# Mutations in a minibinder for a phage gp6-like connector protein

The target is the phage gp6-like head-tail connector protein from Lactobacillales.

Target sequence: MALLDELKNRLHIYHSVEDDFLQDNILAPSIDAIARMTGINKDSEDPQFKELVLERGRYAYNDQLEFFEDNFRSELLGLSSTLLKSDEEGDSDGGS

Starting binder sequence: MSEERRKRVIKKRMERIFRWLTEKLQELADLLEEGNTEEFEKVYEEIMDVIADALEKDGGEYEEELLEYKEKAEKIYREFLKKIGQ

The two are predicted to dock like this:
């Protein structure tokens, strides 16, 4: 719900005509794609995850999706690195 | 390439808007027949707001089509006024 409103603001859409399209055809695929690319849970509230989802959505809506990965390569890598770094620190080893 | 891509994006957006308007005009006609005056006025206002927004944003290329939808909505509204004025 919050992501739909944020995407609409980025696209300057202030009516609800396209809400189902934006949710089903833009946001859901973008969430799945970013989660797959980064290994982050698709329910993540991480601001960087949400930013990537929203920007992928904007690129898709504007028929520019083929440029998205190159333009955001560093951000995608950075987010993936954070997940790998957490695993290396051994949270499961938690000194218990 | 930028202009061609922009026109393609606008065309796809207008196709979704026109589909929505077609569905909403049917809903408006159904509400008229049912006599649901409160919901009729809500749907009519929504249709007119969407048309006005589209005319402002994309109206040059799609103005004629948008005005055709507007005329259809206004025709149904005139029938509504006859119903409640009696």

All the structures and binding effects described here are computed predictions, not measurements.

1. On a first look, R16E+I17T is predicted to hurt binding badly. In the starting binder, our parent, R16 on helix 1 forms a salt bridge with target E18 and lies against target F21, while I17 only grazes target V17. The variant cannot be placed reliably on the target. A glutamate facing E18 would turn attraction into repulsion, a plausible cause, though I17T may contribute.

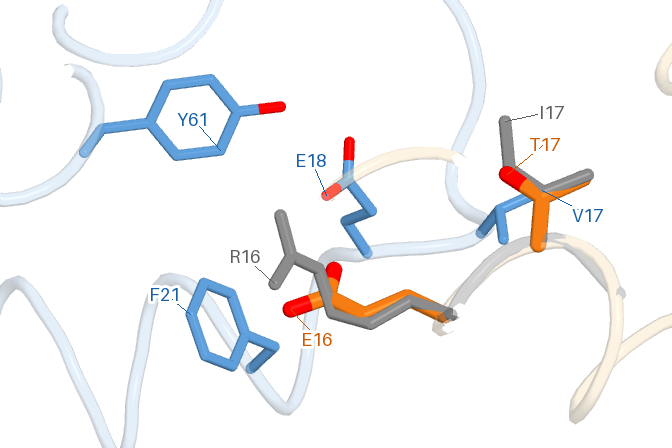
R16E+I17T laid onto the parent's pose near target V17, E18, F21 and Y61, with old side chains gray, new ones orange and target residues blue. Only one of the repeated predictions is pictured each time, with dashes for its possible hydrogen bonds; the description keeps to bonds found in a majority of the models.

2. The D49Y+E61M variant gains predicted affinity and becomes the parent. On helix 2, D49 had no lasting contact, whereas Y49 rests against target H15, as an aromatic ring readily can with a histidine. Binder V50 now reaches H15 too, and R16 settles against target E18. Position 61, on helix 3, stays clear of the target. The tyrosine is the more obvious explanation, but the two mutations are not separated.

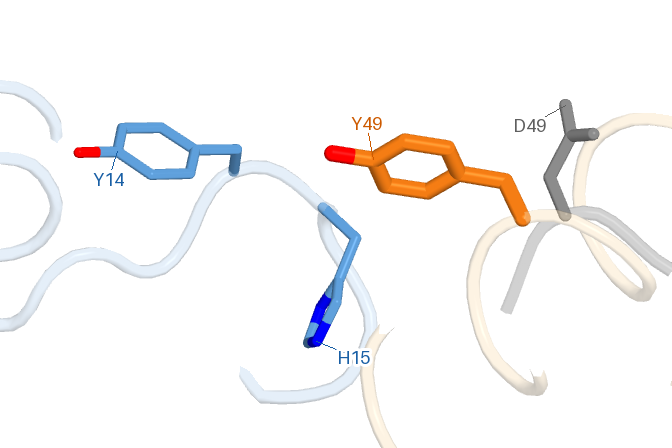
D49Y beside target Y14 and H15.

3. As a result of R8L+D53S, much of the modelled affinity is lost. Leucine cannot replace the salt bridge from R8, on helix 1, to target D63, and serine gives up the contact that D53, on helix 2, makes with target H15. Binder V9 picks up a contact with D63, but K57 loses its hydrogen bond to the target H12 backbone, and R5 and R16 sit less snugly. The damage appears to spread across both helices.

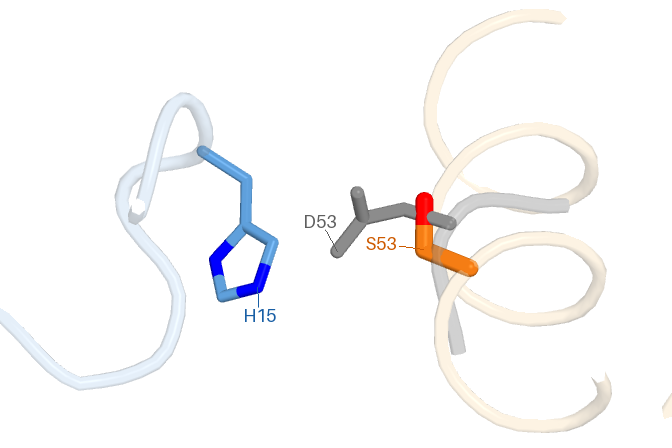
D53S beside target H15.

4. Following W20I+Y49S, the binder is expected to bind far more weakly. In the parent, W20 on helix 1 covers target V17 and Y49 leans on target H15. With both rings replaced by smaller side chains, the model finds no dependable placement. The loss of broad surfaces to lay over this target loop is a likely reason.

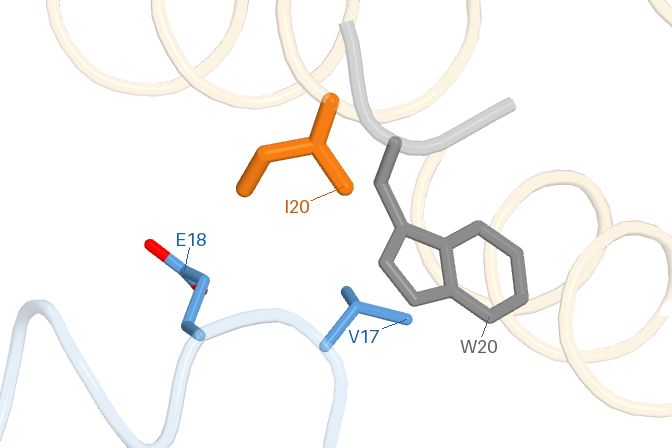
W20I near target V17 and E18.

5. V50N+D53Y is expected to weaken the complex greatly. N50 still meets target V17 but loses the valine's contact with H15. Y53 keeps hold of H15 and adds a hydrogen bond to the target H12 backbone, and binder R13 reaches target E18. However, Y49 comes off H15 and R16 loosens against E18. The new contacts apparently fail to pay for the disturbed packing, perhaps worsened by a polar residue next to V17.

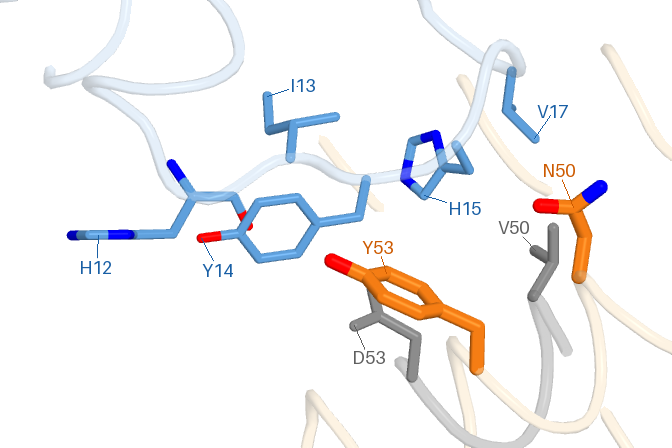
V50N+D53Y with target H12, I13, Y14, H15 and V17.

6. With I17M+D53R, computed affinity decreases sharply. Methionine makes a fuller contact with target V17 than isoleucine did, but R53 leaves target H15 and only brushes Y14. Binder Y49 and V50 lose H15 as well, and R16 fits less closely against target E18. I suspect that the long cationic side chain unsettles the cluster around the histidine, which could mask any benefit from M17.

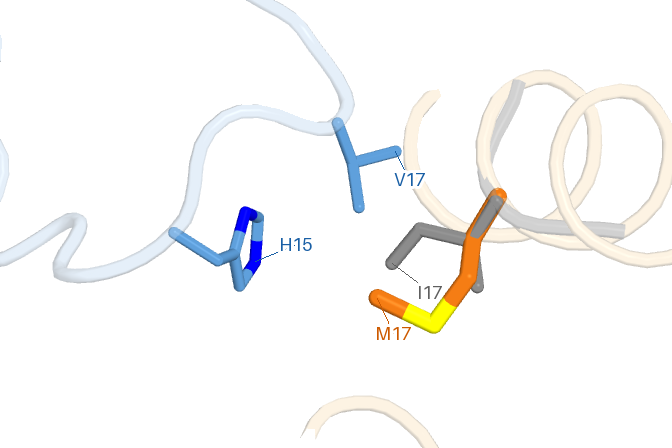
I17M near target H15 and V17.

7. R5K+R8Q seems, in the model, to hurt binding considerably. On helix 1, K5 keeps most of what the arginine did, including the hydrogen bond to the target D63 backbone and the salt bridge to E66, though it no longer touches Q64. Neutral Q8 loses the salt bridge to D63. That missing charge pair is the clearest change, although the lysine may share the cost.

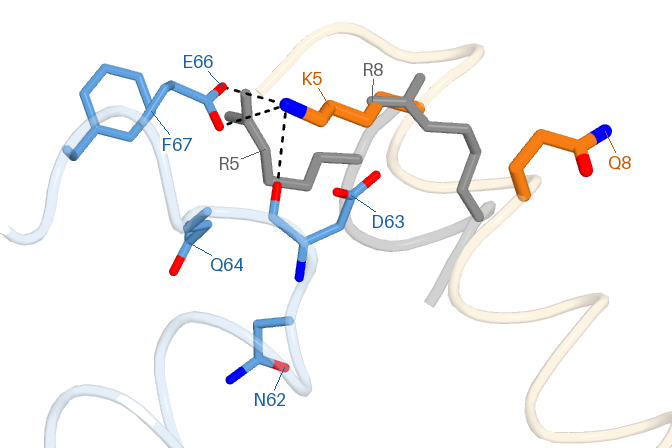
R5K+R8Q facing target N62, D63, Q64, E66 and F67.

8. The R13E+Y49V variant loses a great deal of predicted affinity, and its position on the target becomes uncertain. In the parent, R13 on helix 1 only skims target E18 and Y61, but a glutamate there would bring like charges together. Valine, meanwhile, removes the ring that meets target H15. Either could be responsible.

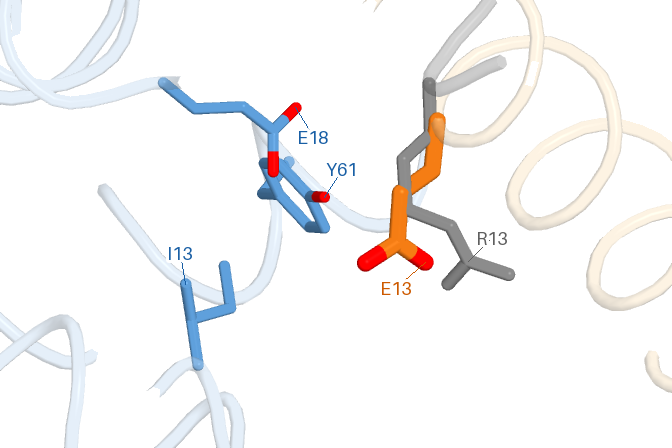
R13E near target I13, E18 and Y61.

9. As a result of Y49F+K57L, some modelled affinity is lost. F49 retains target H15 and also contacts Y14, so the tyrosine hydroxyl seems unnecessary for reaching this loop. L57, on helix 2, has no side-chain donor to replace the lysine's hydrogen bond to the target H12 backbone, and it hardly reaches that residue. This is the more visible loss, though F49 is not tested alone.

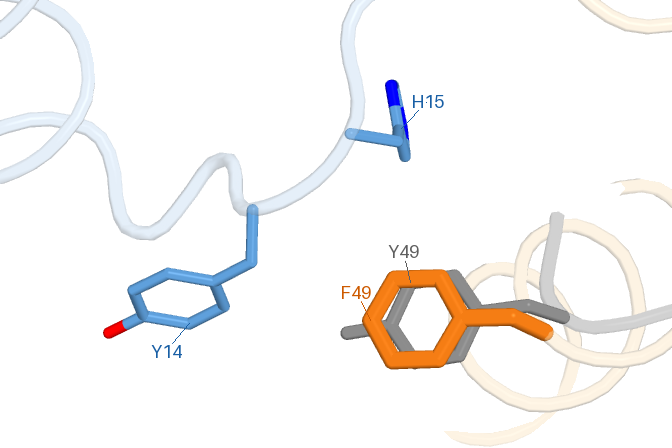
Y49F beside target Y14 and H15.

10. Following R19K+E63T, the binder is predicted to bind more strongly, and this design becomes the parent. Neither position 19 on helix 1 nor position 63 on helix 3 holds a contact with the target, before or after. The contacts do not explain the gain. An effect on the binder's own fold or overall charge is possible, but that is conjecture.

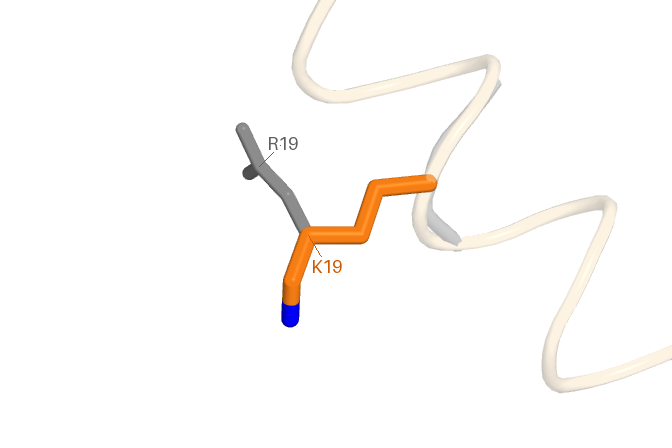
R19K, with no target residue close enough to be drawn.

11. R16K+K57T is expected to weaken the complex severely, and no trustworthy binding mode emerges. Lysine preserves the charge at position 16 but lacks the flat guanidinium group, which may help arginine engage target E18 and F21 together. Threonine is probably too short to reach the target H12 backbone as K57 does. Keeping a positive charge at 16 is not enough in this pairing.

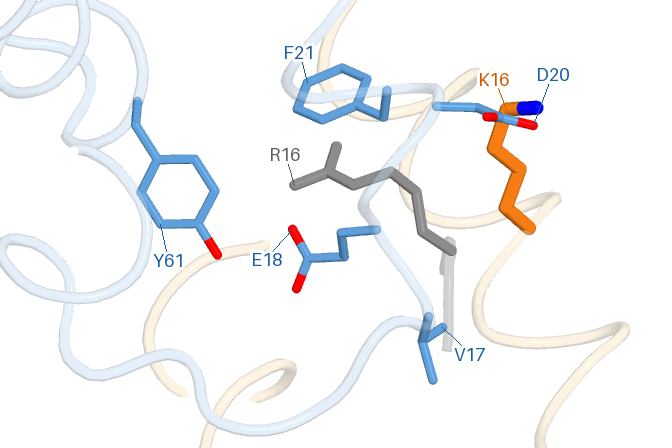
R16K near target V17, E18, D20, F21 and Y61.

12. With R5Y+R16I, computed affinity decreases. Y5 gives up the arginine's hold on target D63 and E66, while I16 keeps target F21 but loses E18. The binder repositions, so that its V9 and K12 meet F21 and its R13 takes over the salt bridge to E18. In doing so it breaks the links from R8, V9 and K57 to target D63, N62 and H12, respectively. The new arrangement seems to compensate only in part.

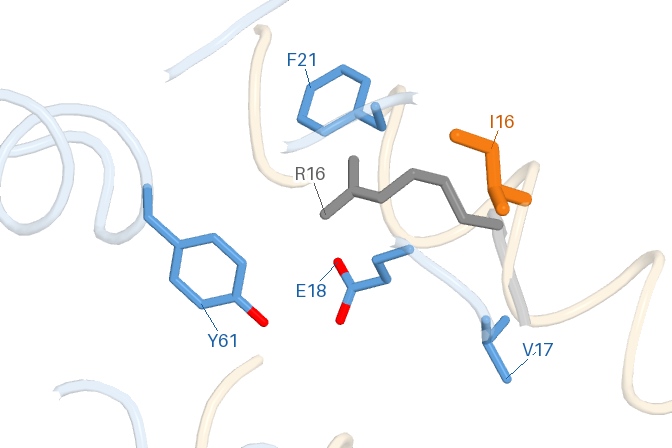
R16I near target V17, E18, F21 and Y61.

13. W20V+Y49L looks very harmful to predicted binding. V20 still touches target V17, but L49 makes only glancing contact with target H15. A new hydrogen bond from binder E46 to target S16 does not rescue the design. As in design 4, both aromatics are gone, which suggests that hydrophobicity alone is insufficient and that size or flatness matters at one or both sites.

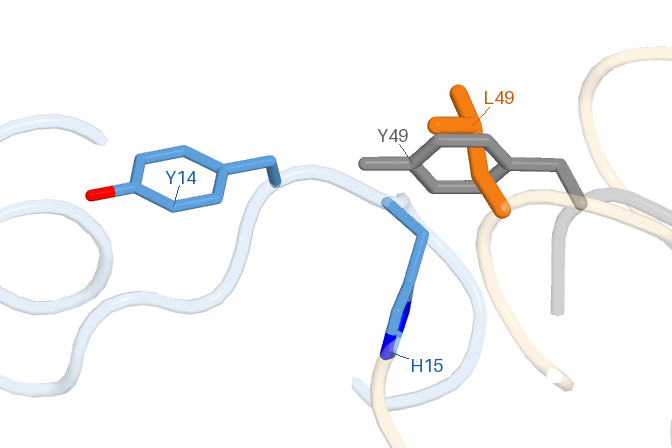
Y49L beside target Y14 and H15.

14. The R16H+Y49P variant suffers a large loss of predicted affinity and has no well-defined placement. Histidine is shorter than arginine and mostly neutral, making it a poor salt-bridge partner for target E18. Proline removes the ring that lies against target H15 and may also kink helix 2.

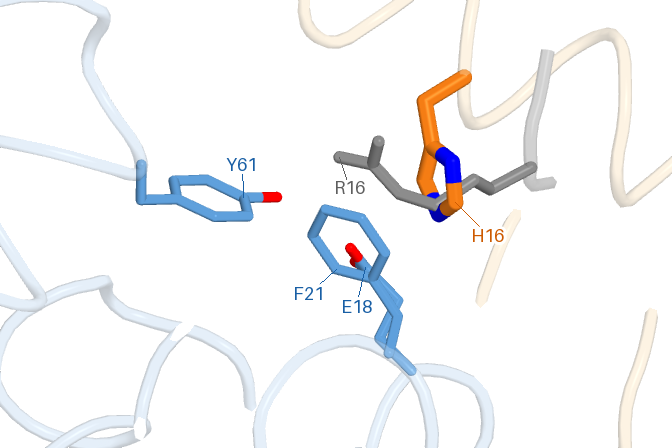
R16H near target E18, F21 and Y61.

15. As a result of R8K+V9R, modelled affinity falls steeply, and the binder again cannot be docked with any certainty. The parent's V9 sits against target N62, beside the salt bridge from R8 to target D63. A long arginine may not fit where the compact valine does, and lysine may reproduce the bridge poorly despite its charge.

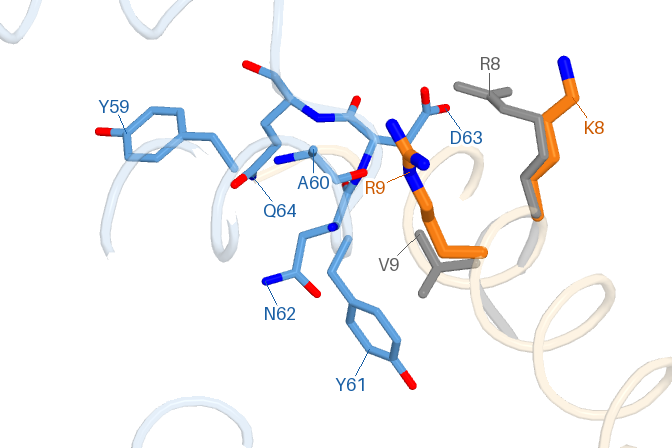
R8K+V9R laid onto the parent's pose near target Y59, A60, Y61, N62, D63 and Q64.

16. Following Y49W+D53N, the binder is expected to bind much more weakly. W49 contacts both target Y14 and H15, as F49 did, but N53 almost lets go of H15. Asparagine is close to aspartate in size, so the carboxylate may matter here. The bulkier tryptophan could also be costly, despite its wider reach.

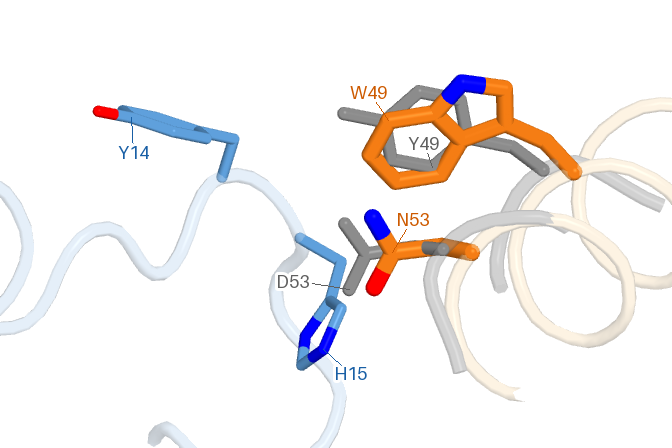
Y49W+D53N beside target Y14 and H15.

17. E46Q+D53E is expected to weaken the complex substantially. On helix 2, Q46 loses the marginal contact that E46 had with target S16. E53 keeps the negative charge and hydrogen-bonds to target H15, in place of the aspartate's close packing. The contacts hardly account for so large a loss, but with the other mutations at 53 they suggest that both length and charge count.

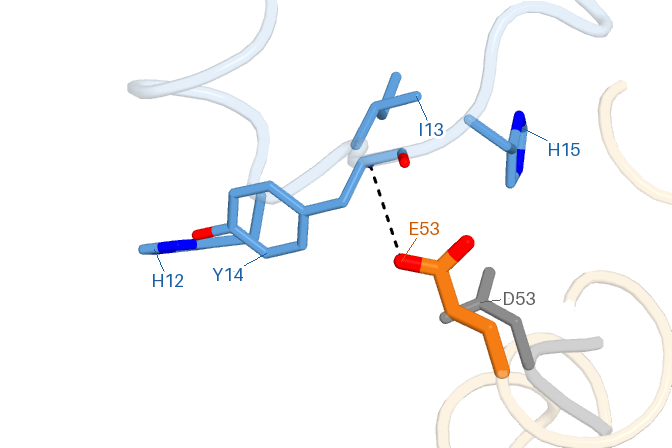
D53E with target H12, I13, Y14 and H15.

18. With R16A+K57R, computed affinity decreases heavily. R57 hydrogen-bonds to the backbone of target L11 as well as H12, but A16 reaches neither E18 nor F21. The binder moves, bringing its V9 and K12 against F21 as in design 12. Its R6 pairs with target D63, while R5 loses both D63 and E66. Since both repositioned designs lack R16, that arginine may help set the register of helix 1.

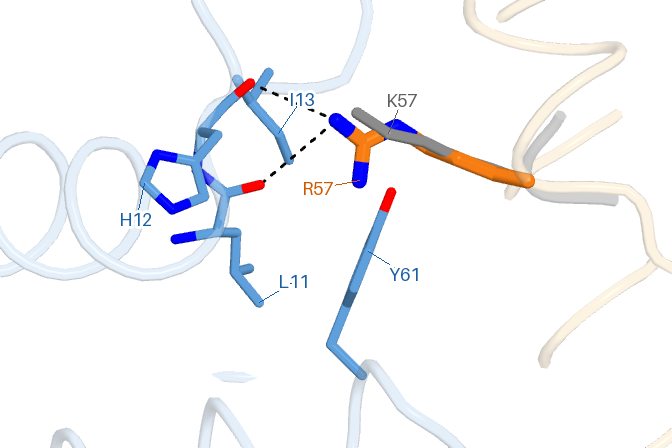
K57R near target L11, H12, I13 and Y61, with the parent laid onto the new pose.

The best design overall is design 10, which carries D49Y+E61M+R19K+E63T. Its interface is modelled with confidence, and it is predicted to bind far better than the starting binder.

Final binder sequence: MSEERRKRVIKKRMERIFKWLTEKLQELADLLEEGNTEEFEKVYEEIMYVIADALEKDGGMYTEELLEYKEKAEKIYREFLKKIGQ

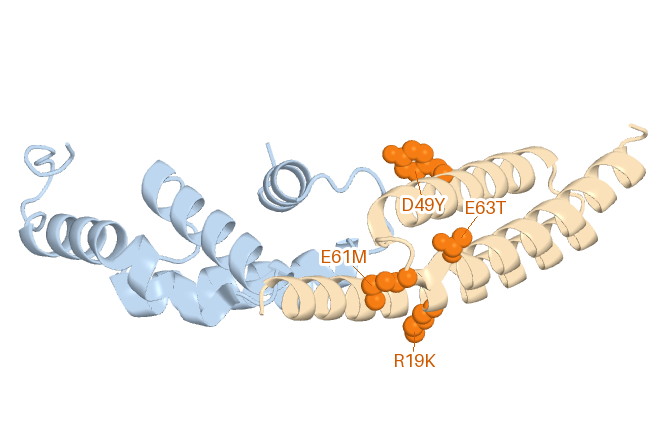
The final complex, with the target pale blue, the binder pale orange and side chains that differ from the start shown as orange spheres.

The predictions favor a binder that meets the target's acidic residues with arginines on helix 1: R5 at target D63 and E66, R8 at D63, and R16 at E18 and F21. Between them, compact V9 fits against target N62, and further along the broad ring of W20 covers target V17.

On helix 2, they favor enclosing target H15 with an aromatic at 49, preferably tyrosine among the combinations tried, a small hydrophobic valine at 50 that also touches V17, and a short acidic aspartate at 53. K57 supplies a long hydrogen-bond donor for the target H12 backbone. M61, K19 and T63 come with the predicted gains but have no evident role at the interface.

The models argue against placing acids near target E18, replacing the interface arginines even with lysine, shrinking the aromatics, putting bulk at 9, or changing D53. Because every design pairs mutations, these preferences are inferences from recurring patterns. One pattern is especially useful: designs that add a new hydrogen bond while giving up existing contacts are repeatedly predicted to bind more weakly.